# Tuning a nanobody against a phosphopantetheine-binding protein

The target is a phosphopantetheine-binding protein from Betaproteobacteria, or possibly one domain of it.

Target sequence: MADTLEQLAQRIGMPVGELGSIRDGIVAMMVQVKPSLAQKTVELDTSFQDLGIDSMTLISIVFEVEEFFRIDIVGRHLDAVRTLGETVITVATLVVEKRGAQVNA

The binder is a 126-residue nanobody, numbered sequentially along its chain rather than by an antibody scheme.

Starting sequence: QVQLVESGGGLVQAGGSLRLSCAASGRAFLIKTYGWFRQAPGKEREIVGAINWDGGSTYYADSVRGRVTISRDYAQNTVYLQMNSLKPEDTAVYYCAATWSSELKLGLDEGGYDYWGQGTQVTVSS

Predicted complex (target, then binder):
Amino acid sequence: MADTLEQLAQRIGMPVGELGSIRDGIVAMMVQVKPSLAQKTVELDTSFQDLGIDSMTLISIVFEVEEFFRIDIVGRHLDAVRTLGETVITVATLVVEKRGAQVNA
Amino acid sequence: QVQLVESGGGLVQAGGSLRLSCAASGRAFLIKTYGWFRQAPGKEREIVGAINWDGGSTYYADSVRGRVTISRDYAQNTVYLQMNSLKPEDTAVYYCAATWSSELKLGLDEGGYDYWGQGTQVTVSS
């Protein structure tokens, strides 16, 4: 994935700072589940396989992400989250959908 | 998980001052926006003000503008609501709320918050 965080934010319709907060939250959950990742540089196009993240670990990370952002990934989107960038896009999309589903506040 | 605990509520005379605290724990380092809300008896919960943790931007509702200040202590993960010139109509349960979102505008509405405290009672006597 060659896109920058700014390009992704523009495509999604989300401020780049907020998308950055989503990325940071995902990375924090990854490190919580697999602490060795704290010593690695993770780019948007970095695959979870290249980070040594197996299926069980990925599921654990996804559950932590779901809890923190209050979204549902496992039921609909698990096949689409193979890189940090894909996960950021998935989370951001679900956040936007959740906001659009809320009756006017 | 993020846990929020309010404190500092109590009984105060009209014209007095009170400082509320909101201690955040758990994954509080991921929180970017804090809000203070209040609910008077028989009324809907309303915003008092909000602060963006990183940018220092603040919002205050018209009903309290000029009388309240929101501040933060990064080292203790604590947000404060300083209230001055208190009136009987400020009597309410005050709630702290928090979200990972850095957009202060979303924090002007209670629907923009993911985490809530249990509340602390403020009573202003005439």
């Amino acid at each position: 994935m060659a896109d920058t965080l700014e390009q992704l934010a523009q495509r999604i319709g989300m401020p780049v700072g907020e998308l950055g907060s989503i990325r940071d939250g995902i990375v924090a959950m990854m490190v919580q589940v697999k602490p060795s990742l704290a010593q690695k540089t993770v780019e948007l196009d970095t695959s979870f396989q290249d980070l040594g993240i197996d299926s069980m670990t990925l599921i654990s990370i996804v559950f932590e992400v779901e809890e923190f952002f209050r979204i549902d990934i496992v039921g609909r989107h698990l096949d689409a989250v193979r890189t940090l960038g894909e996960t950021v896009i998935t989370v951001a999309t679900l956040v936007v959908e959740k906001r659009g589903a809320q009756v006017n506040a | 998980q993020v846990q929020l605990v309010e404190s500092g509520g109590g009984l105060v005379q009209a014209g007095g001052s009170l400082r509320l605290s909101c201690a955040a724990s758990g994954r509080a380092f991921l929180i970017k926006t804090y809000g203070w809300f209040r609910q008077a008896p028989g009324k809907e919960r309303e915003i008092v003000g909000a602060i963006n943790w990183d940018g220092g931007s603040t919002y205050y509702a018209d009903s309290v503008r000029g009388r309240v200040t929101i501040s933060r202590d990064y080292a203790q993960n604590t947000v404060y609501l300083q209230m001055n010139s208190l009136k009987p109509e400020d009597t309410a349960v005050y709630y702290c709320a928090a979200t990972w979102s850095s957009e202060l505008k979303l924090g002007l509405d209670e629907g923009g918050y993911d985490y809530w405290g249990q509340g602390t009672q403020v009573t202003v006597s005439s």

The site on the target is mostly helical. It includes the nonpolar residues Ile22, Phe68, Phe69 and Val95, a stretch running through Gly25, Ala28, Met29 and Gln32, and charged residues such as Glu18, Glu64, Glu67, Arg70, Lys98 and Arg99.

At the start, the binder's CDR1 meets this surface through Arg27, Phe29 and Leu30, its CDR3 through Trp100, Ser101, Glu103 and Tyr115, and its framework through Gln1. Every structure here is modeled, and every verdict on binding is a prediction drawn from those models rather than a measurement. Each round applies substitutions to the running best and compares the result with it.

## Round 1: L30F + L106R

With L30F + L106R, predicted binding is much weaker. In CDR1, Leu30 rests against the target's Gly25, Ala28 and Phe68, while Leu106 in CDR3 only grazes the target's Glu18 and Arg99. The variant cannot be placed reliably, so its contacts are unknown. A phenyl ring may crowd the first position, and arginine may be repelled by Arg99 at the second, but either substitution could be responsible.

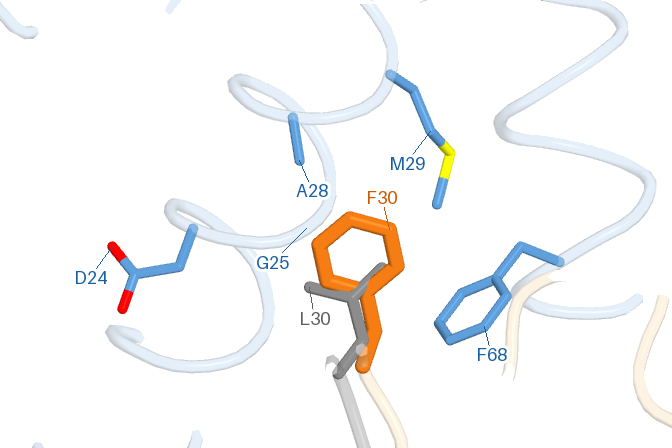
L30F near the target's Gly25, Ala28 and Phe68, with the old side chain in gray, the new one in orange and target residues in blue. Here and below, any dashes link polar atoms that lie close in one sampled model; some don't hold up in repeat predictions, and the text doesn't count them.

## Round 2: L30A + S102K

L30A + S102K underperforms badly in silico, and its position on the target is uncertain. Alanine removes most of the side chain that reaches the target's Gly25, Ala28 and Phe68. Lysine puts a long, charged chain in CDR3 where Ser102 just brushes the target's Gly17, Glu18 and Ser21. Lost packing and added bulk are both plausible costs.

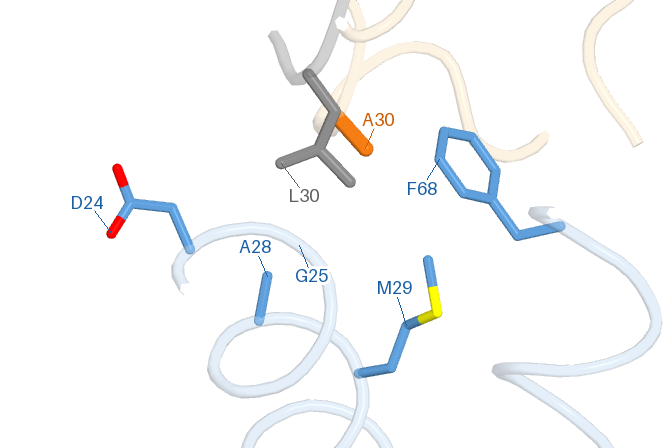
L30A beside the target's Gly25, Ala28 and Phe68.

## Round 3: W100F + S102V

For W100F + S102V, predicted binding is far weaker. The binder's Trp100 spans the target's Glu18, Ile22, Phe68, Phe69 and Val95, and a smaller ring may fill this largely hydrophobic patch less well. Valine also removes the hydroxyl at binder position 102. With two changes and no dependable model, neither can be singled out. The starting design remains the running best.

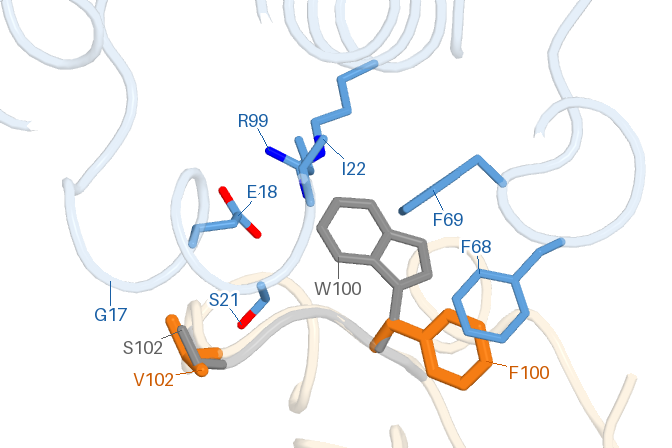
W100F + S102V laid onto the earlier design's pose, near the target's Glu18, Ile22, Phe68 and Phe69.

## Round 4: L106Y + D114E

L106Y + D114E outperforms the starting design in silico. Both CDR3 positions previously made only glancing contact. Tyr106 now lies against the target's Glu18 and Arg99. Glu114 leans on the target's Arg70 and hydrogen-bonds to it through its own backbone, where Asp114 merely skirted Arg70 and Lys98.

The broader ring and longer acid probably reach the surface better, though their shares of the gain are unknown. The binder's Glu103 also settles against the target's Glu18, despite their like charges. Both substitutions are carried forward.

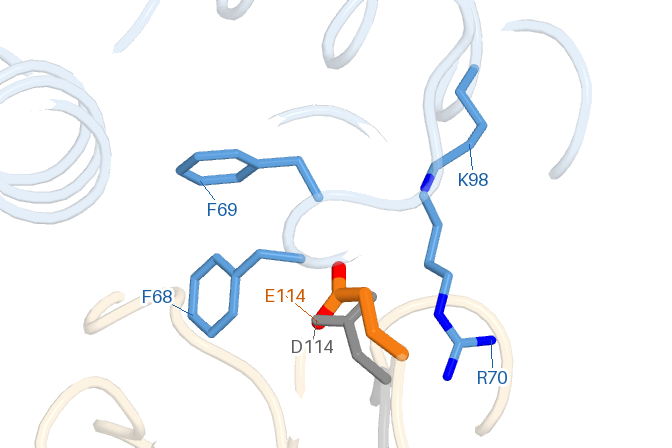
D114E among the target's Phe68, Phe69, Arg70 and Lys98.

## Round 5: E114F

E114F makes predicted binding much weaker. Glu114 had been in contact with the target's Arg70, and the variant has no trustworthy pose. This lone substitution suggests that a rigid, nonpolar ring suits the basic surroundings of Arg70 and Lys98 less well than a flexible acid.

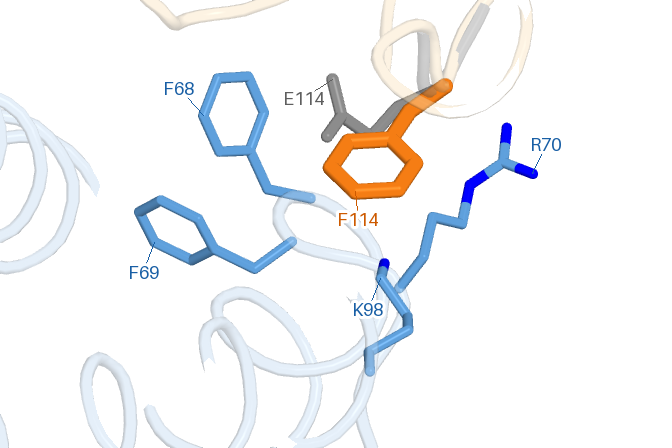
E114F laid onto the earlier design's pose, near the target's Arg70 and Lys98.

## Round 6: L30F + G111N

L30F + G111N falls far behind the running best in silico. Phenylalanine again replaces the leucine facing the target's Gly25, Ala28 and Phe68, and asparagine replaces a CDR3 glycine that lightly touches the target's Gln102. The binding arrangement is unresolved. L30F has now appeared in two poor variants, which casts suspicion on it without isolating it.

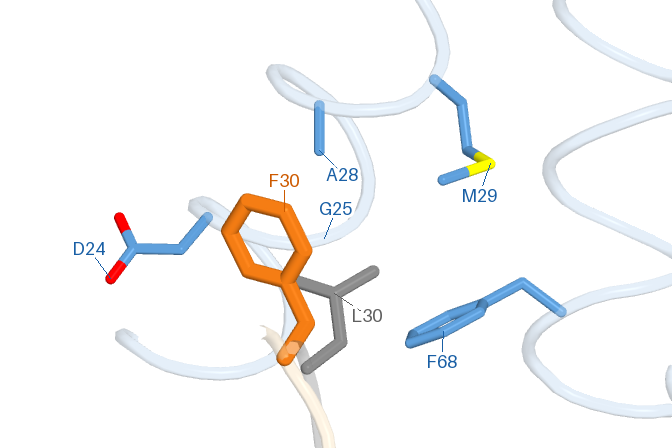
L30F with the target's Asp24, Gly25, Ala28, Met29 and Phe68.

## Round 7: L30T

With L30T alone, predicted binding is weaker. No reliable pose emerges, but the loss can be assigned to binder position 30. Threonine is shorter and more polar than leucine, and probably covers the target's Gly25, Ala28 and Phe68 less well. Together with the earlier rounds, this hints that both size and nonpolar character matter here.

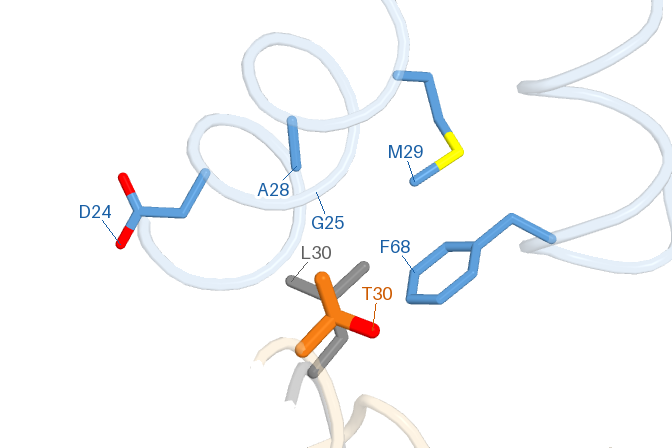
L30T facing the target's Gly25, Ala28 and Phe68.

## Round 8: S101E + E114Q

S101E + E114Q underperforms the running best in silico. Ser101 in CDR3 had hydrogen-bonded to the target's Glu18. Glu101 forms a salt bridge with the target's Arg99, but also brings negative charge close to Glu18. Gln114 still touches the target's Arg70, while trading the backbone hydrogen bond there for a bond to the backbone of Phe68.

Elsewhere, the binder's Tyr115 loses its hydrogen bond to that same backbone, Gln1 loses contact with Phe68, and Glu103 no longer rests on Glu18. The new salt bridge apparently does not cover these costs.

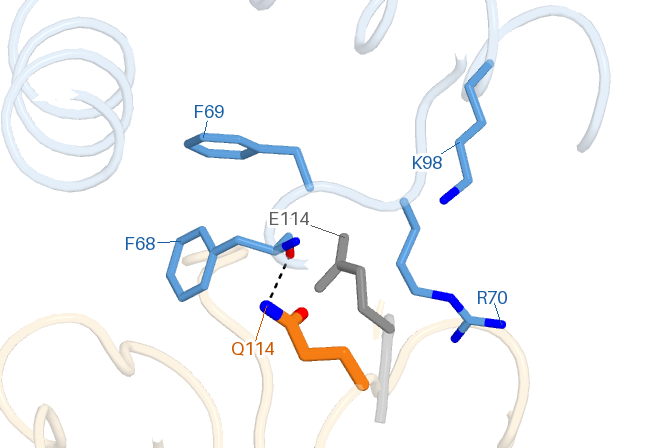
E114Q beside the target's Phe68, Phe69, Arg70 and Lys98.

## Round 9: S101Y

Predicted binding with S101Y is far weaker, and the model cannot settle on a placement. Tyrosine keeps a hydroxyl but carries it on a large ring, probably too far out to reproduce serine's hydrogen bond to the target's Glu18. The ring may also be too bulky for this spot.

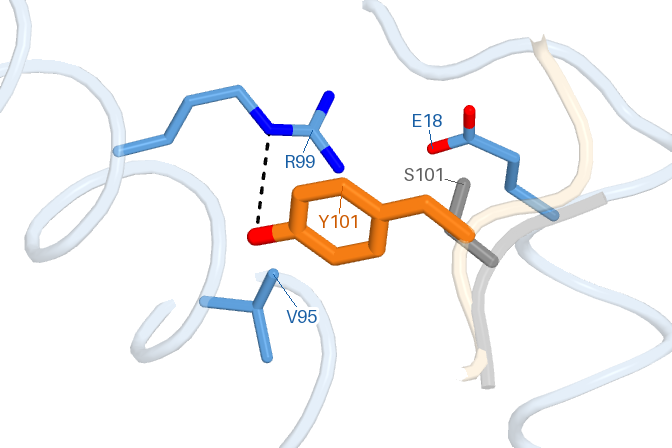
S101Y near the target's Glu18, Val95 and Arg99.

## Round 10: S101D

S101D also underperforms by a wide margin in silico, without a credible pose. Aspartate is compact, but it replaces a hydrogen-bond donor with a negative charge beside the target's Glu18. Taken together, the tyrosine, glutamate and aspartate results suggest that binder position 101 favors a small, neutral donor. The round 4 design is still the running best.

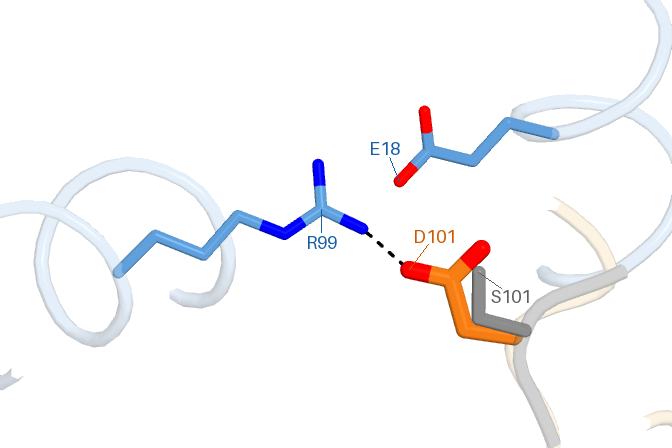
S101D with the target's Glu18 and Arg99.

## Round 11: F29Y

F29Y gives stronger predicted binding. In CDR1, Phe29 sat against the target's Ala28, whereas Tyr29 hardly reaches it. The binder's Gln1 also loses its packing against the target's Glu67, and Arg27 loses its salt bridge to the target's Glu64. These contacts do not explain the gain, although it belongs to this substitution alone. Tyr29 joins the running best.

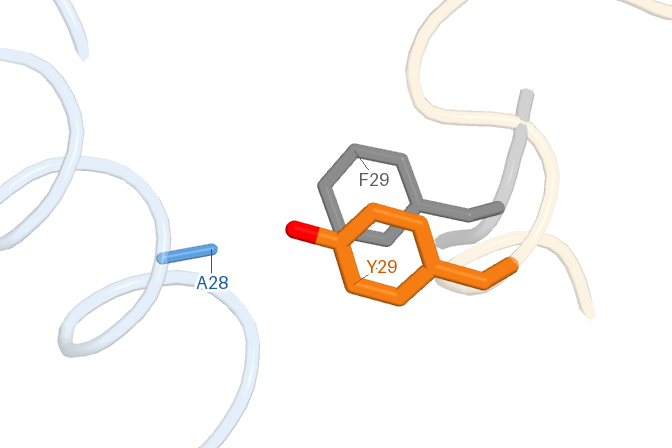
F29Y next to the target's Ala28.

## Round 12: G111T

G111T leaves predicted binding essentially unchanged. In the running best, the backbone of Gly111 hydrogen-bonds to the target's Gln102. Threonine preserves that bond and adds side-chain hydrogen bonding and packing with the same residue. Extra contacts evidently need not improve a design, and glycine stays.

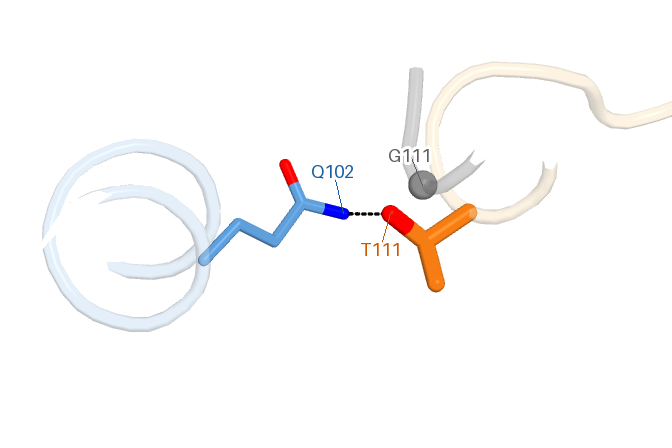
G111T beside the target's Gln102.

## Round 13: R27N + S101T

R27N + S101T performs about as well as the running best in silico. Asn27 keeps arginine's hydrogen bond to the target's Gln32 but gives up its packing against Met29 and Gln32. Ser101 by now bonds to both Glu18 and Arg99 of the target, and Thr101 retains only the Glu18 bond. Meanwhile, the binder's Glu114 gains a salt bridge to the target's Lys98.

The result fits a preference for a small hydroxyl at position 101, though the two substitutions could offset each other. Neither is kept.

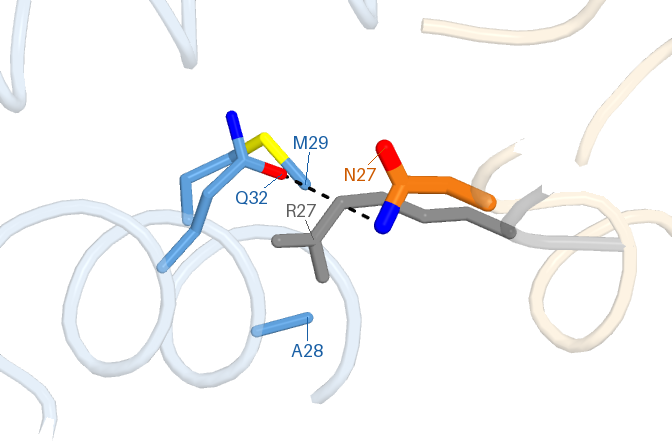
R27N near the target's Ala28, Met29 and Gln32.

## Round 14: S102N + Y106D

Under S102N + Y106D, predicted binding is much weaker. The binder's Ser102 had bonded to the target's Glu18 through both backbone and side chain, and Asn102 keeps only the backbone bond. Asp106 still contacts the target's Arg99, as tyrosine did, and adds a salt bridge, but it sits near the like-charged Glu18. The binder's Gly111 also loses its bond to the target's Gln102.

As in round 8, an acid that pairs with Arg99 also approaches Glu18. That repulsion, the lost bonds or both may account for the decline.

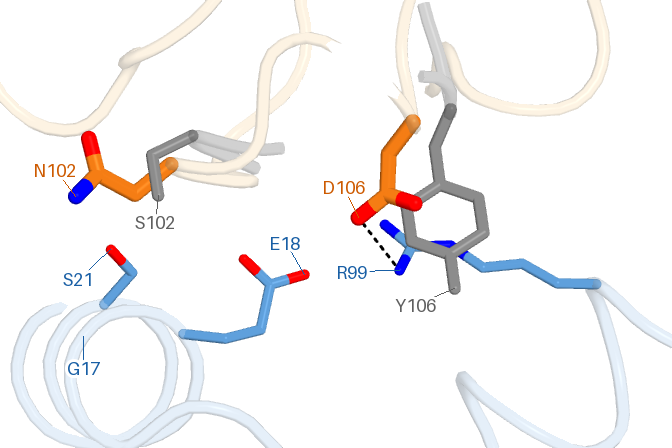
S102N + Y106D among the target's Gly17, Glu18, Ser21 and Arg99.

## Round 15: L30E + Y106H

L30E + Y106H underperforms heavily in silico and cannot be positioned with confidence. Leu30 in the running best contacts the target's Asp24 as well as Gly25, Ala28 and Phe68, so glutamate would put charge on a mostly nonpolar patch beside another acid. Histidine offers the target's Arg99 a smaller, more polar ring than tyrosine. Either change could contribute.

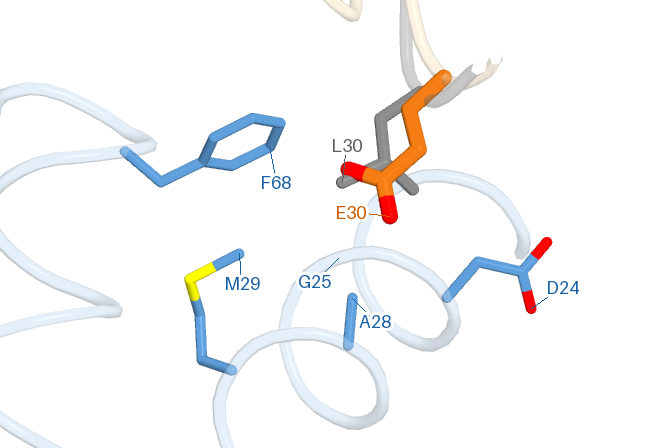
L30E laid onto the earlier design's pose, near the target's Asp24, Gly25, Ala28 and Phe68.

## Round 16: R27H + Y106F

With R27H + Y106F, predicted binding is stronger. His27 preserves arginine's packing against the target's Met29 and Gln32, and its hydrogen bond to Gln32. Phe106 lies against the target's Arg99 as tyrosine did, suggesting that this contact needs no hydroxyl.

The new contacts appear elsewhere. The binder's Gln1 hydrogen-bonds to the backbone of the target's Glu64 and Phe68, and Glu114 forms a salt bridge with the target's Lys98. A subtly better seating may explain the gain, but neither substitution can claim it alone. Both are kept.

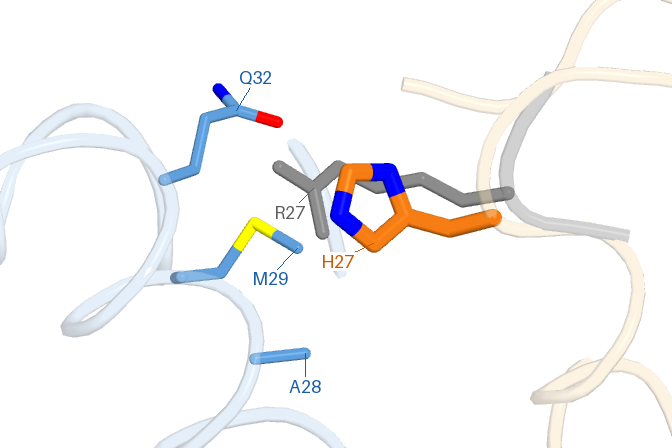
R27H beside the target's Ala28, Met29 and Gln32.

## The resulting design

The round 16 design is the best overall, differing from the start by R27H + F29Y + L106F + D114E. Its predicted binding is far stronger than the starting design's, and its interface is modeled with confidence.

Final sequence: QVQLVESGGGLVQAGGSLRLSCAASGHAYLIKTYGWFRQAPGKEREIVGAINWDGGSTYYADSVRGRVTISRDYAQNTVYLQMNSLKPEDTAVYYCAATWSSELKFGLDEGGYEYWGQGTQVTVSS

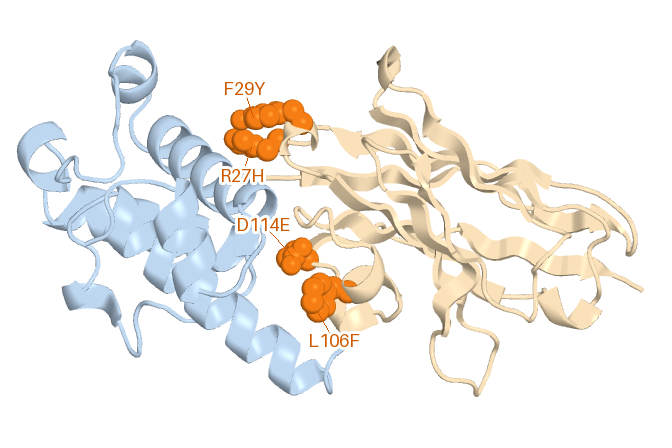
The final complex, with the target in pale blue, the binder in pale orange and side chains that differ from the start as orange spheres.

## What this target wants from a binder

The predictions favor a hydrophobic center. The binder's Trp100 covers the target's Ile22, Phe68, Phe69 and Val95, while Leu30 and Tyr115 also meet Phe68. Every variant replacing Leu30 or Trp100 loses ground, though only L30T is tested alone.

Around the target's Glu18 and Arg99, the models favor small hydroxyl side chains at binder positions 101 and 102 and a nonpolar or aromatic residue at 106, with phenylalanine in the best design. Glutamate at 114 suits the target's Arg70 and Lys98. Position 27 accommodates different hydrogen-bond partners for the target's Gln32, Gln1 adds bonds around the target's Glu64 and Phe68, and tyrosine is preferred to phenylalanine at 29 for reasons the contacts leave open.

The predictions argue against shrinking, enlarging or charging Leu30, placing large rings at 101 or 114, and introducing acids at 101 or 106, where a salt bridge to the target's Arg99 comes with a close approach to its Glu18.